Biochemist: The starting design is a 71-residue minibinder against a bacterial arsenate reductase family protein.

Target sequence: MQFYGYKNCSSCKSAEKFLTQKKIPYAFIDVTSTPPSAKELTRFHKISGLELKKFLNTSGEVYREMGLKDKLSSMSEAEIIKLLASNGRLIKRPLIASDDQITLGFKEEHMKVWTTK

Starting binder sequence: SRIQERYADRFDDFLDAQEKRTRGLPREEKRRIVRRAGERRLRLFREAGMNDPKFMDELREALQDFLDDLQ

Predicted starting complex, target first:
Amino acid sequence: MQFYGYKNCSSCKSAEKFLTQKKIPYAFIDVTSTPPSAKELTRFHKISGLELKKFLNTSGEVYREMGLKDKLSSMSEAEIIKLLASNGRLIKRPLIASDDQITLGFKEEHMKVWTTK
Amino acid sequence: SRIQERYADRFDDFLDAQEKRTRGLPREEKRRIVRRAGERRLRLFREAGMNDPKFMDELREALQDFLDDLQ
């Protein structure tokens, strides 16, 4: 189970606490230094069934500086995935991935997918 | 909804203004100032009639994501 996060991310700290209390092992990856590749993000998108917009940190400085709010509707999925892979500050945190499950951000009710057999 | 979109836009503008107002301050001071102002702004939205719990949770998440992204 891959955990893409950032050390100053409170949602990441909450998710780590949840997983540790449930004794669920994970590999922590600093998303800012080692973002998922475009190939990995394509796979994560397919597994999640979510709109690619959900993968974006829409509150982030990079998102605002690039004007992405107004540009996303004109971008292809391939272009959005390439953008996410190019700058980990654009990626919603934490991104937690296994072979068949994805979660984005921290909501305790959504984290329960990690506790099912 | 169209009303929720207007509140989301107003909150985005508010956060942008907070980044500009706090530019140059130490990160922990930026976080303290913006958290307090952000929580007050969300309280004012609720008092003005925006009570949808899922939408308000989305705005709280946006505030937290903003705070976590501060440099």

How does it sit?

Structural biologist: The structures are predictions, and every change in binding is a computational model's assessment of them, with nothing measured. The binder mainly uses its first and third helices. On the first, Asp9 and Asp12 form salt bridges with target Lys69, Asp16 pairs with target Arg64, and Glu19 lies near target Glu61. On the third, binder Glu61 and Asp65 pair with target Lys92, Gln64 and Asp68 hydrogen-bond to target Ser10, and Asp69 reaches target Arg89. Both chains have a Glu61, so ownership matters.

Biochemist: What happens with glutamate in place of binder Asp9 and aspartate in place of Gln71?

Structural biologist: A large predicted loss. Asp9 pairs with target Lys69 and the terminal Gln71 rests against target Arg89, but the variant has no reliable placement, so its contacts cannot be read. The starting design remains the incumbent, our best so far.

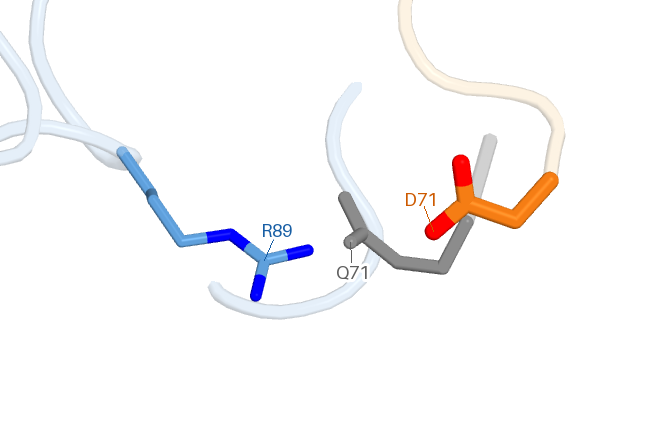
Aspartate in place of binder Gln71 near target Arg89, with the old side chain gray, the new one orange and target residues blue. Throughout, dashed lines are the polar contacts of just the one model drawn; a bond that most other predictions lack is treated as absent in the text.

Biochemist: And aspartate in place of binder Glu61?

Structural biologist: Predicted affinity decreases, so glutamate stays. The shorter acid trades a salt bridge with target Lys92 for one with Lys107, while binder Asp68 gains contact with target Asn8. Those changes do not readily explain the loss.

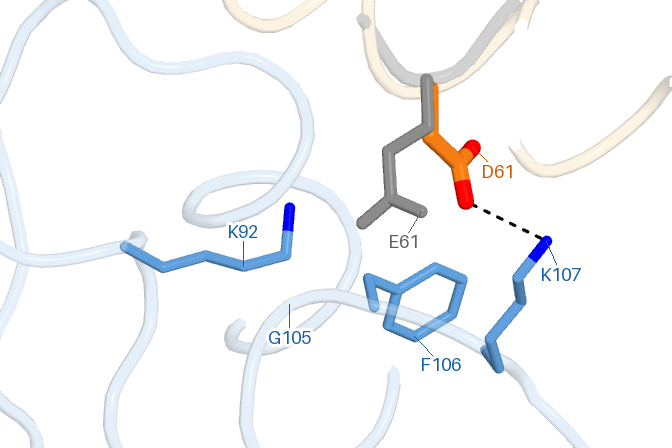
Aspartate in place of binder Glu61, with target Lys92, Phe106 and Lys107.

Biochemist: What about leucine in place of binder Glu19?

Structural biologist: The modelled interface improves, and this variant becomes the incumbent. Glu19 puts a negative charge beside target Glu61, whereas leucine packs against that residue. The likely benefit is relief of repulsion, plus nonpolar contact with the glutamate's hydrocarbon stem.

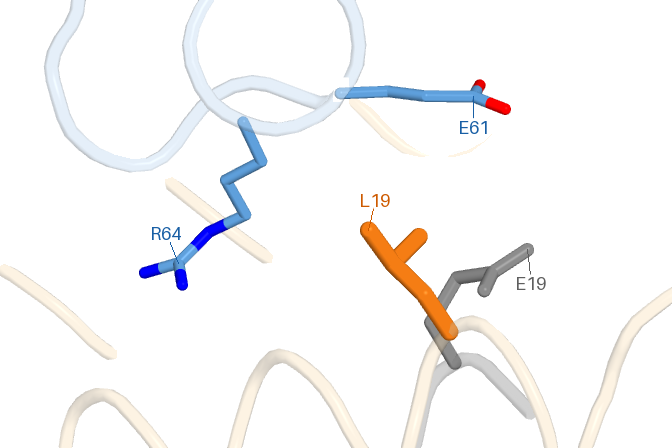
Leucine in place of binder Glu19, with target Glu61 and Arg64.

Biochemist: Suppose the binder has glutamate in place of Asp16 and tyrosine in place of Glu61.

Structural biologist: That is predicted to weaken binding greatly, and neither is kept. Position 16 still pairs with target Arg64. Binder Glu61 pairs with target Lys107 in this incumbent, but tyrosine finds no lasting partner, and binder Leu15 also loses its packing against Arg64. The blame cannot be divided between the substitutions.

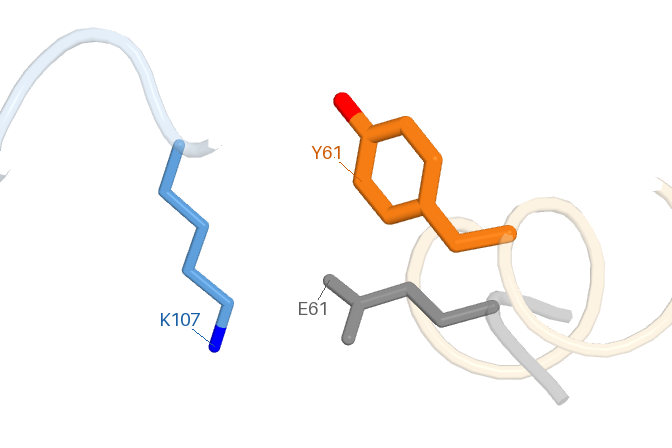
Tyrosine in place of binder Glu61, with target Lys107.

Biochemist: How does alanine in place of binder Asp65 fare?

Structural biologist: Predicted affinity is essentially unchanged, and the incumbent stands. The salt bridge to target Lys92 disappears and alanine only grazes target Ser59. That bridge apparently adds little, perhaps because pairing charges barely repays the cost of taking them out of water.

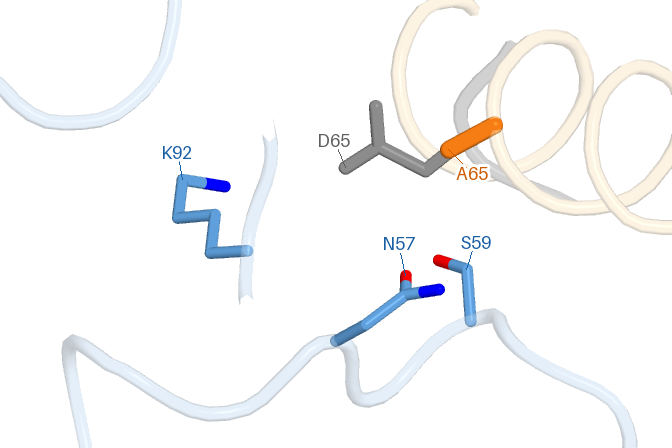
Alanine in place of binder Asp65, with target Asn57, Ser59 and Lys92.

Biochemist: Take valine in place of binder Ala62, with alanine in place of Asp68.

Structural biologist: The modelled interface deteriorates sharply, so both are dropped. Position 62 loses its backbone hydrogen bond to target Ser59. Asp68 lies against target Cys9 and Ser10, bonding to the serine's side chain and backbone, while alanine just packs against target Asn8. Binder Gln64 also lets go of Ser10, and Phe66 of Ser59. Either substitution could be loosening this helix's grip.

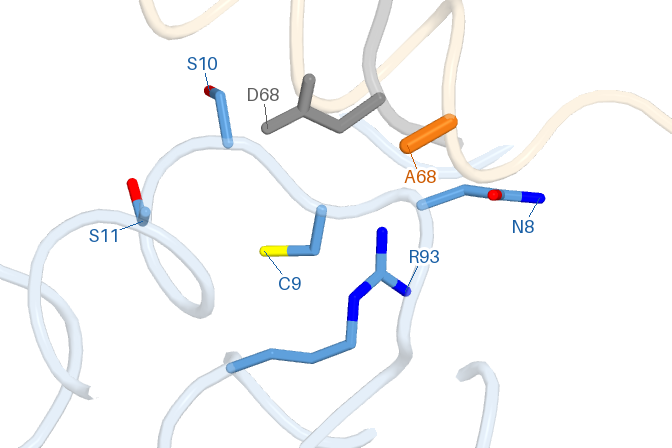
Alanine in place of binder Asp68, with target Asn8, Cys9 and Ser10.

Biochemist: What of asparagine in place of binder Gln64 and serine in place of Asp65?

Structural biologist: A predicted loss, leaving the incumbent in place. Gln64 packs against and hydrogen-bonds to target Ser10, but the shorter asparagine holds no contact. Serine gives up target Lys92 and brushes Asn57 and Ser59. Since alanine is tolerated at 65, I suspect position 64, though it is not isolated.

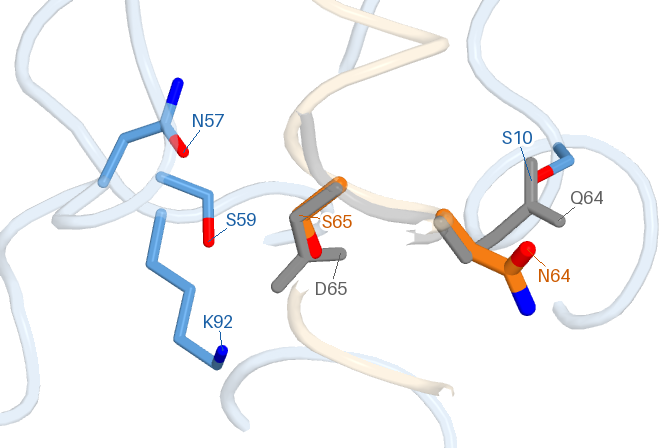
Asparagine in place of binder Gln64 and serine in place of Asp65, with target Ser10, Ser59 and Lys92.

Biochemist: And tyrosine in place of binder Phe66, with tryptophan in place of Asp69?

Structural biologist: Predicted affinity decreases steeply, no dependable pose emerges, and neither is retained. In the incumbent, Phe66 packs against target Ser59 and Arg64. Asp69 pairs with target Arg89 and Arg93 and hydrogen-bonds to Asn57 and the backbone of target Glu61. A bulky, neutral tryptophan seems ill suited to that polar site, although the tyrosine may contribute.

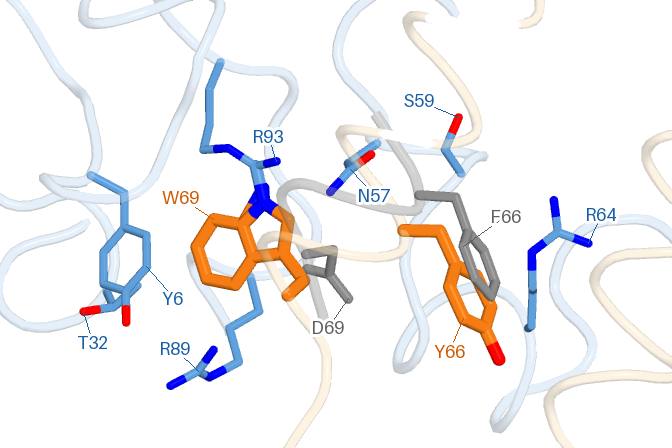
Tyrosine in place of binder Phe66 and tryptophan in place of Asp69, with target Ser59, Arg64, Arg89 and Arg93.

Biochemist: What does tyrosine in place of binder Arg23 do?

Structural biologist: The prediction holds level, and arginine stays. Neither side chain at this loop position keeps a steady contact with the target, which fits the lack of effect.

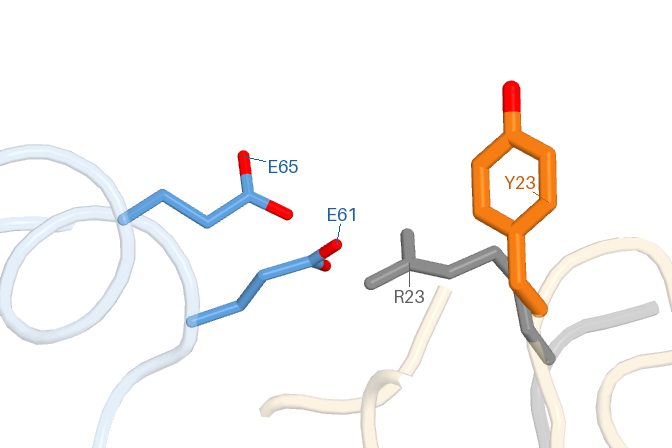
Tyrosine in place of binder Arg23, with target Glu61 and Glu65.

Biochemist: How about glutamine in place of binder Asp69?

Structural biologist: It is predicted to impair binding severely and is set aside. The variant cannot be placed with confidence. Glutamine can hydrogen-bond, but it is longer and has no charge to offer target Arg89 and Arg93. A compact acid therefore seems important here, even with target Glu61 nearby.

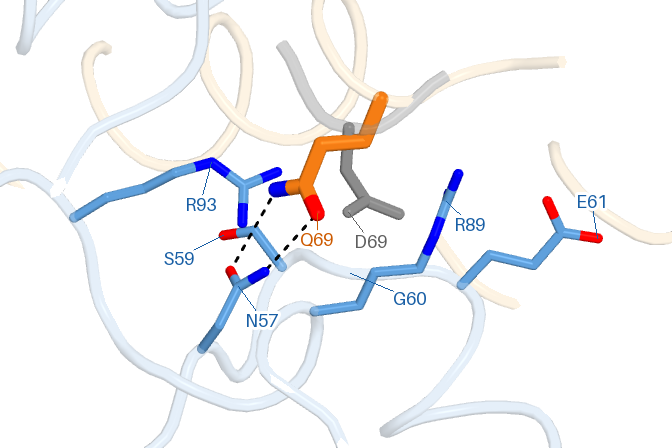
Glutamine in place of binder Asp69, with target Asn57, Glu61, Arg89 and Arg93.

Biochemist: Consider asparagine in place of binder Asp12 and glutamine in place of Asp65.

Structural biologist: The predicted loss is large, so the incumbent holds. Asn12 hydrogen-bonds to target Arg64 but forfeits the salt bridges to Arg64 and Lys69. Gln65 only skims target Lys92 and its surroundings, and binder Arg27 leaves target Asn8. Because alanine shows the charge at 65 to be dispensable, the charge at 12 is the likelier cause, though glutamine could bring its own penalty.

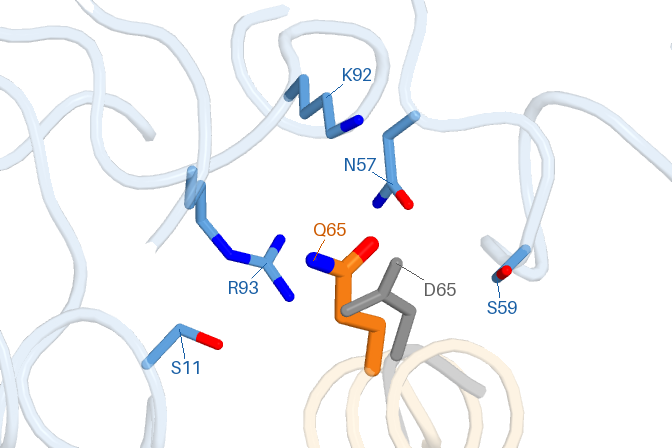
Glutamine in place of binder Asp65, with target Asn57, Ser59, Lys92 and Arg93.

Biochemist: What follows from isoleucine in place of binder Arg27 and lysine in place of Glu61?

Structural biologist: The modelled interface deteriorates greatly, and both are discarded. The new residues lose their respective contacts with target Asn8 and Lys107, and the whole binder shifts. Its Asp9, Leu15 and Ala62 part from target Lys69, Arg64 and Ser59. A positive charge near target lysines may be repelled, but the substitutions are not separated.

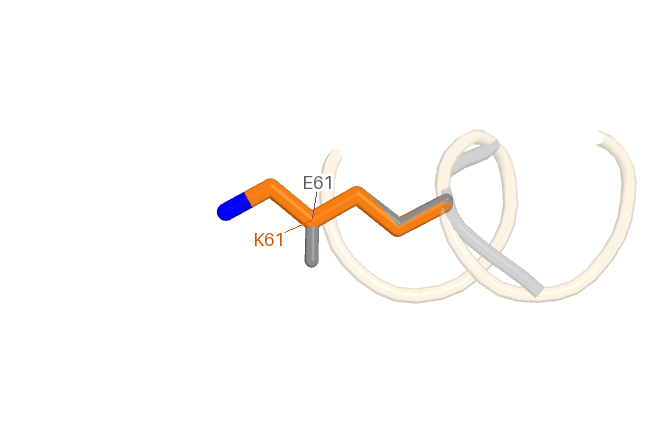
Lysine in place of binder Glu61, with the earlier binder laid onto the variant's pose and no target residue near enough to draw.

Biochemist: And lysine in place of binder Arg27?

Structural biologist: Predicted binding hardly moves, so the incumbent stays. This second-helix position loses its packing against target Asn8, and binder Asp69 loses its hydrogen bond to target Asn57. Neither contact appears essential.

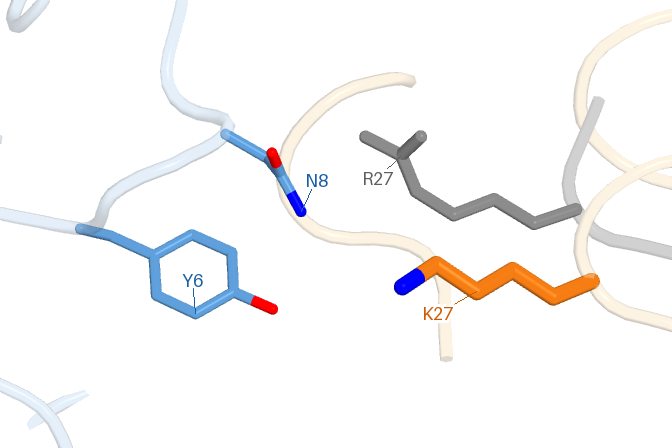
Lysine in place of binder Arg27, with target Tyr6 and Asn8.

Biochemist: What about methionine in place of binder Leu19?

Structural biologist: There is no appreciable predicted change, and leucine remains. Methionine extends the packing from target Glu61 to target Arg64 and Glu65. Binder Asp68 gains target Asn8, while Asp69 loses Asn57. Both side chains are uncharged and nonpolar, which may matter more than how far they reach.

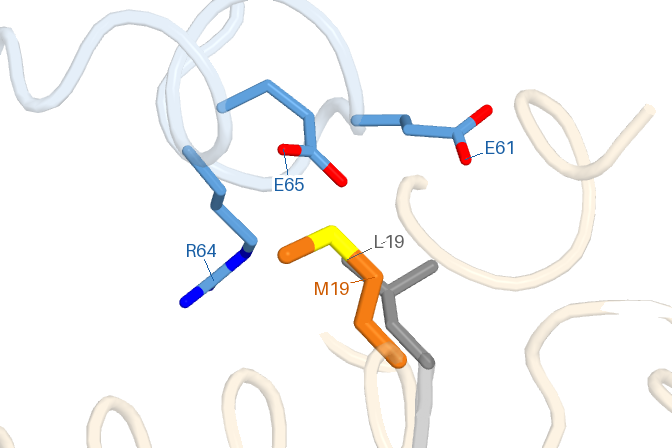
Methionine in place of binder Leu19, with target Glu61, Arg64 and Glu65.

Biochemist: What does glutamate in place of binder Asp9 do alone?

Structural biologist: Predicted affinity stays about the same, so aspartate is retained. Either acid pairs with target Lys69. This points to aspartate at 71 as the trouble in the earlier pair, although that variant lacks Leu19.

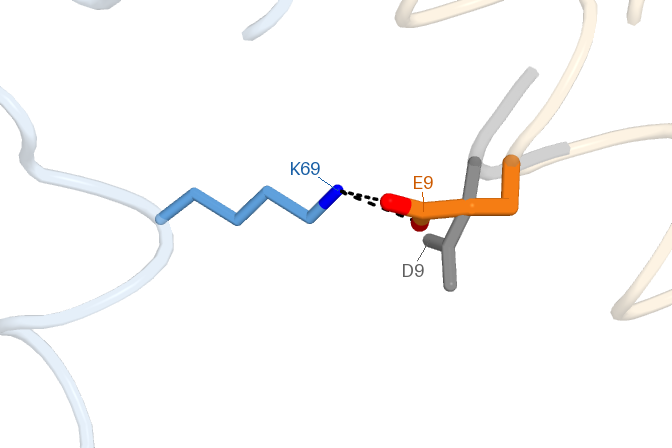
Glutamate in place of binder Asp9, with target Lys69.

Biochemist: How about serine in place of binder Val34 and glutamate in place of Asp65?

Structural biologist: A predicted gain, and both pass into the new incumbent. Position 34, on the second helix, has no steady target contact before or after. Binder Glu65 keeps the salt bridge to target Lys92 and adds a hydrogen bond to Ser59. Binder Asp68 gains target Asn8, while Arg27 and Phe66 lose packing against target Asn8 and Ser59, respectively. Glutamate's longer reach is a plausible explanation, but serine's share is unknown.

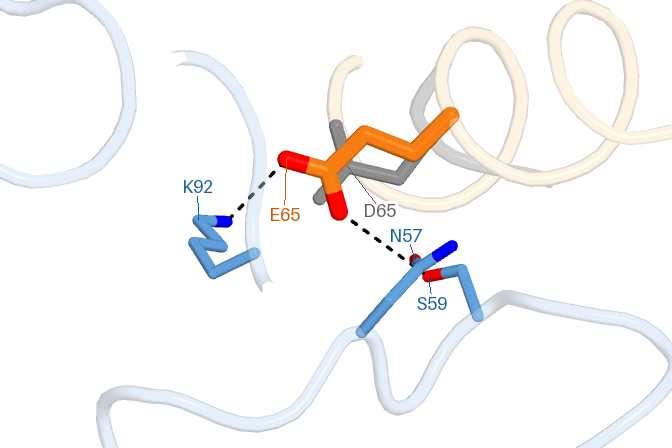
Glutamate in place of binder Asp65, with target Asn57, Ser59 and Lys92.

Biochemist: And alanine in place of binder Asp68, by itself?

Structural biologist: It is predicted to weaken binding drastically, leaving no trustworthy pose, so aspartate stays. Asp68 nestles against target Asn8, Cys9 and Ser10, hydrogen-bonding to the serine's backbone and side chain. A methyl group cannot accept those bonds, which probably anchor the third helix.

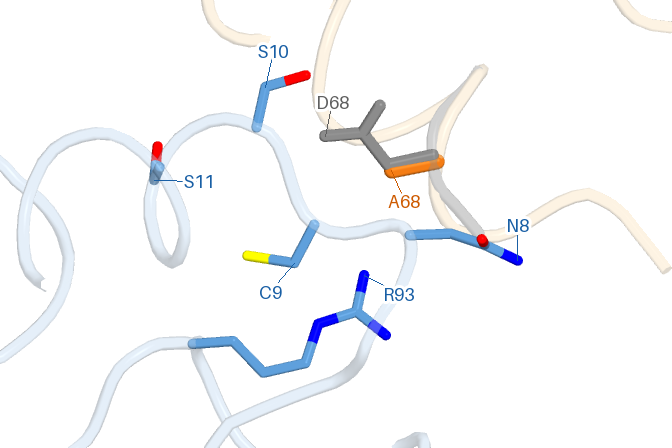
Alanine in place of binder Asp68, laid onto the earlier design's pose, with target Asn8, Cys9 and Ser10.

Biochemist: What happens with tyrosine in place of binder Asp16?

Structural biologist: Predicted affinity decreases, and the incumbent is unchanged. The salt bridge to target Arg64 gives way to packing. Aromatic rings can sit well against arginine, but here that apparently does not repay the lost charge pairing.

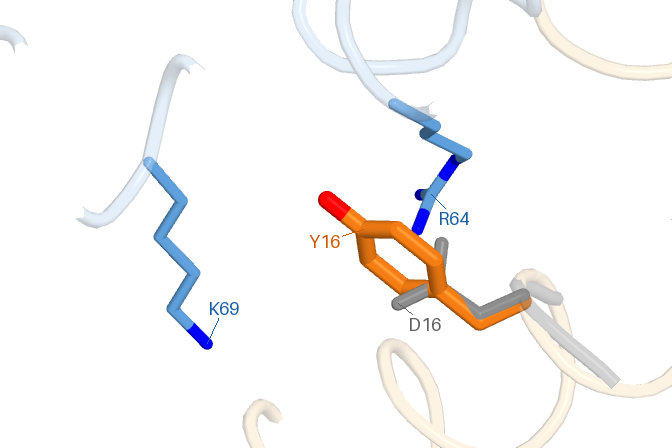
Tyrosine in place of binder Asp16, with target Arg64 and Lys69.

Biochemist: And valine in place of binder Arg27, with glutamine in place of Glu61?

Structural biologist: The modelled interface is about as good as before, and neither is adopted. Position 27 loses only a glancing contact with target Asn8. Gln61 gives up the salt bridge to target Lys107 and grazes Phe106. That bridge thus looks dispensable, especially as aspartate forms it and still fares worse.

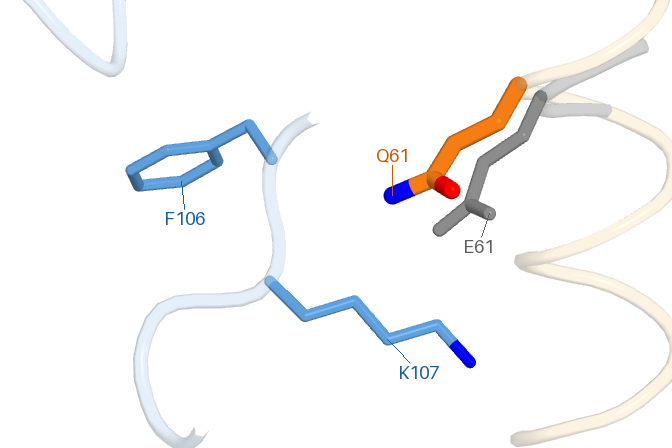
Glutamine in place of binder Glu61, with target Phe106 and Lys107.

Biochemist: Which design is best overall?

Structural biologist: The one with leucine in place of Glu19, serine in place of Val34 and glutamate in place of Asp65. It shows a large predicted gain over the start, with a confidently modelled interface.

Final binder sequence: SRIQERYADRFDDFLDAQLKRTRGLPREEKRRISRRAGERRLRLFREAGMNDPKFMDELREALQEFLDDLQ

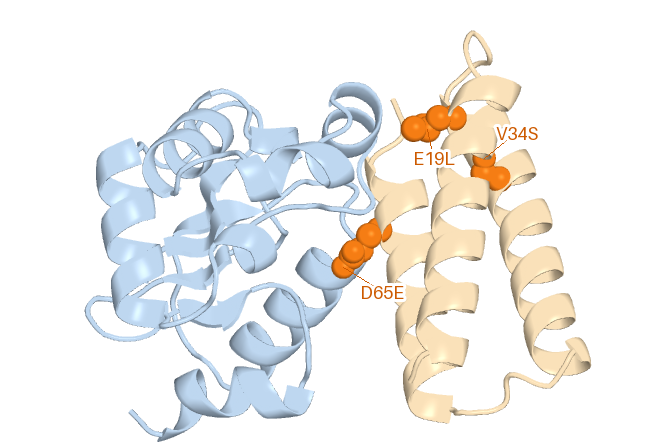
The whole final complex, with the target pale blue, the binder pale orange and the side chains that differ from the start as orange spheres.

Biochemist: So what does this target want from a binder?

Structural biologist: The predictions favor well-placed acids. The clearest anchors are binder Asp68, against target Asn8 through Ser10, and Asp69, between target Arg89 and Arg93. On the first helix, they favor aspartate at 16 facing target Arg64, and probably at 12 facing Arg64 and Lys69, while either acid serves at 9. Position 19 does best with a nonpolar side chain beside target Glu61.

Glutamate at binder position 65, reaching target Ser59 and Lys92, belongs to the best design, though alanine matches aspartate there. Ala62, Gln64, Phe66 and Gln71 seem worth keeping, on evidence from paired substitutions only. Positions 23 and 27 tolerate some change, and 61 appears to accept glutamine as well as glutamate.

The predictions argue against removing the acids at 16, 68 or 69, putting an acid at 19, or shortening 61 to aspartate. Less certainly, they disfavor lysine or tyrosine at 61 and aspartate at 71.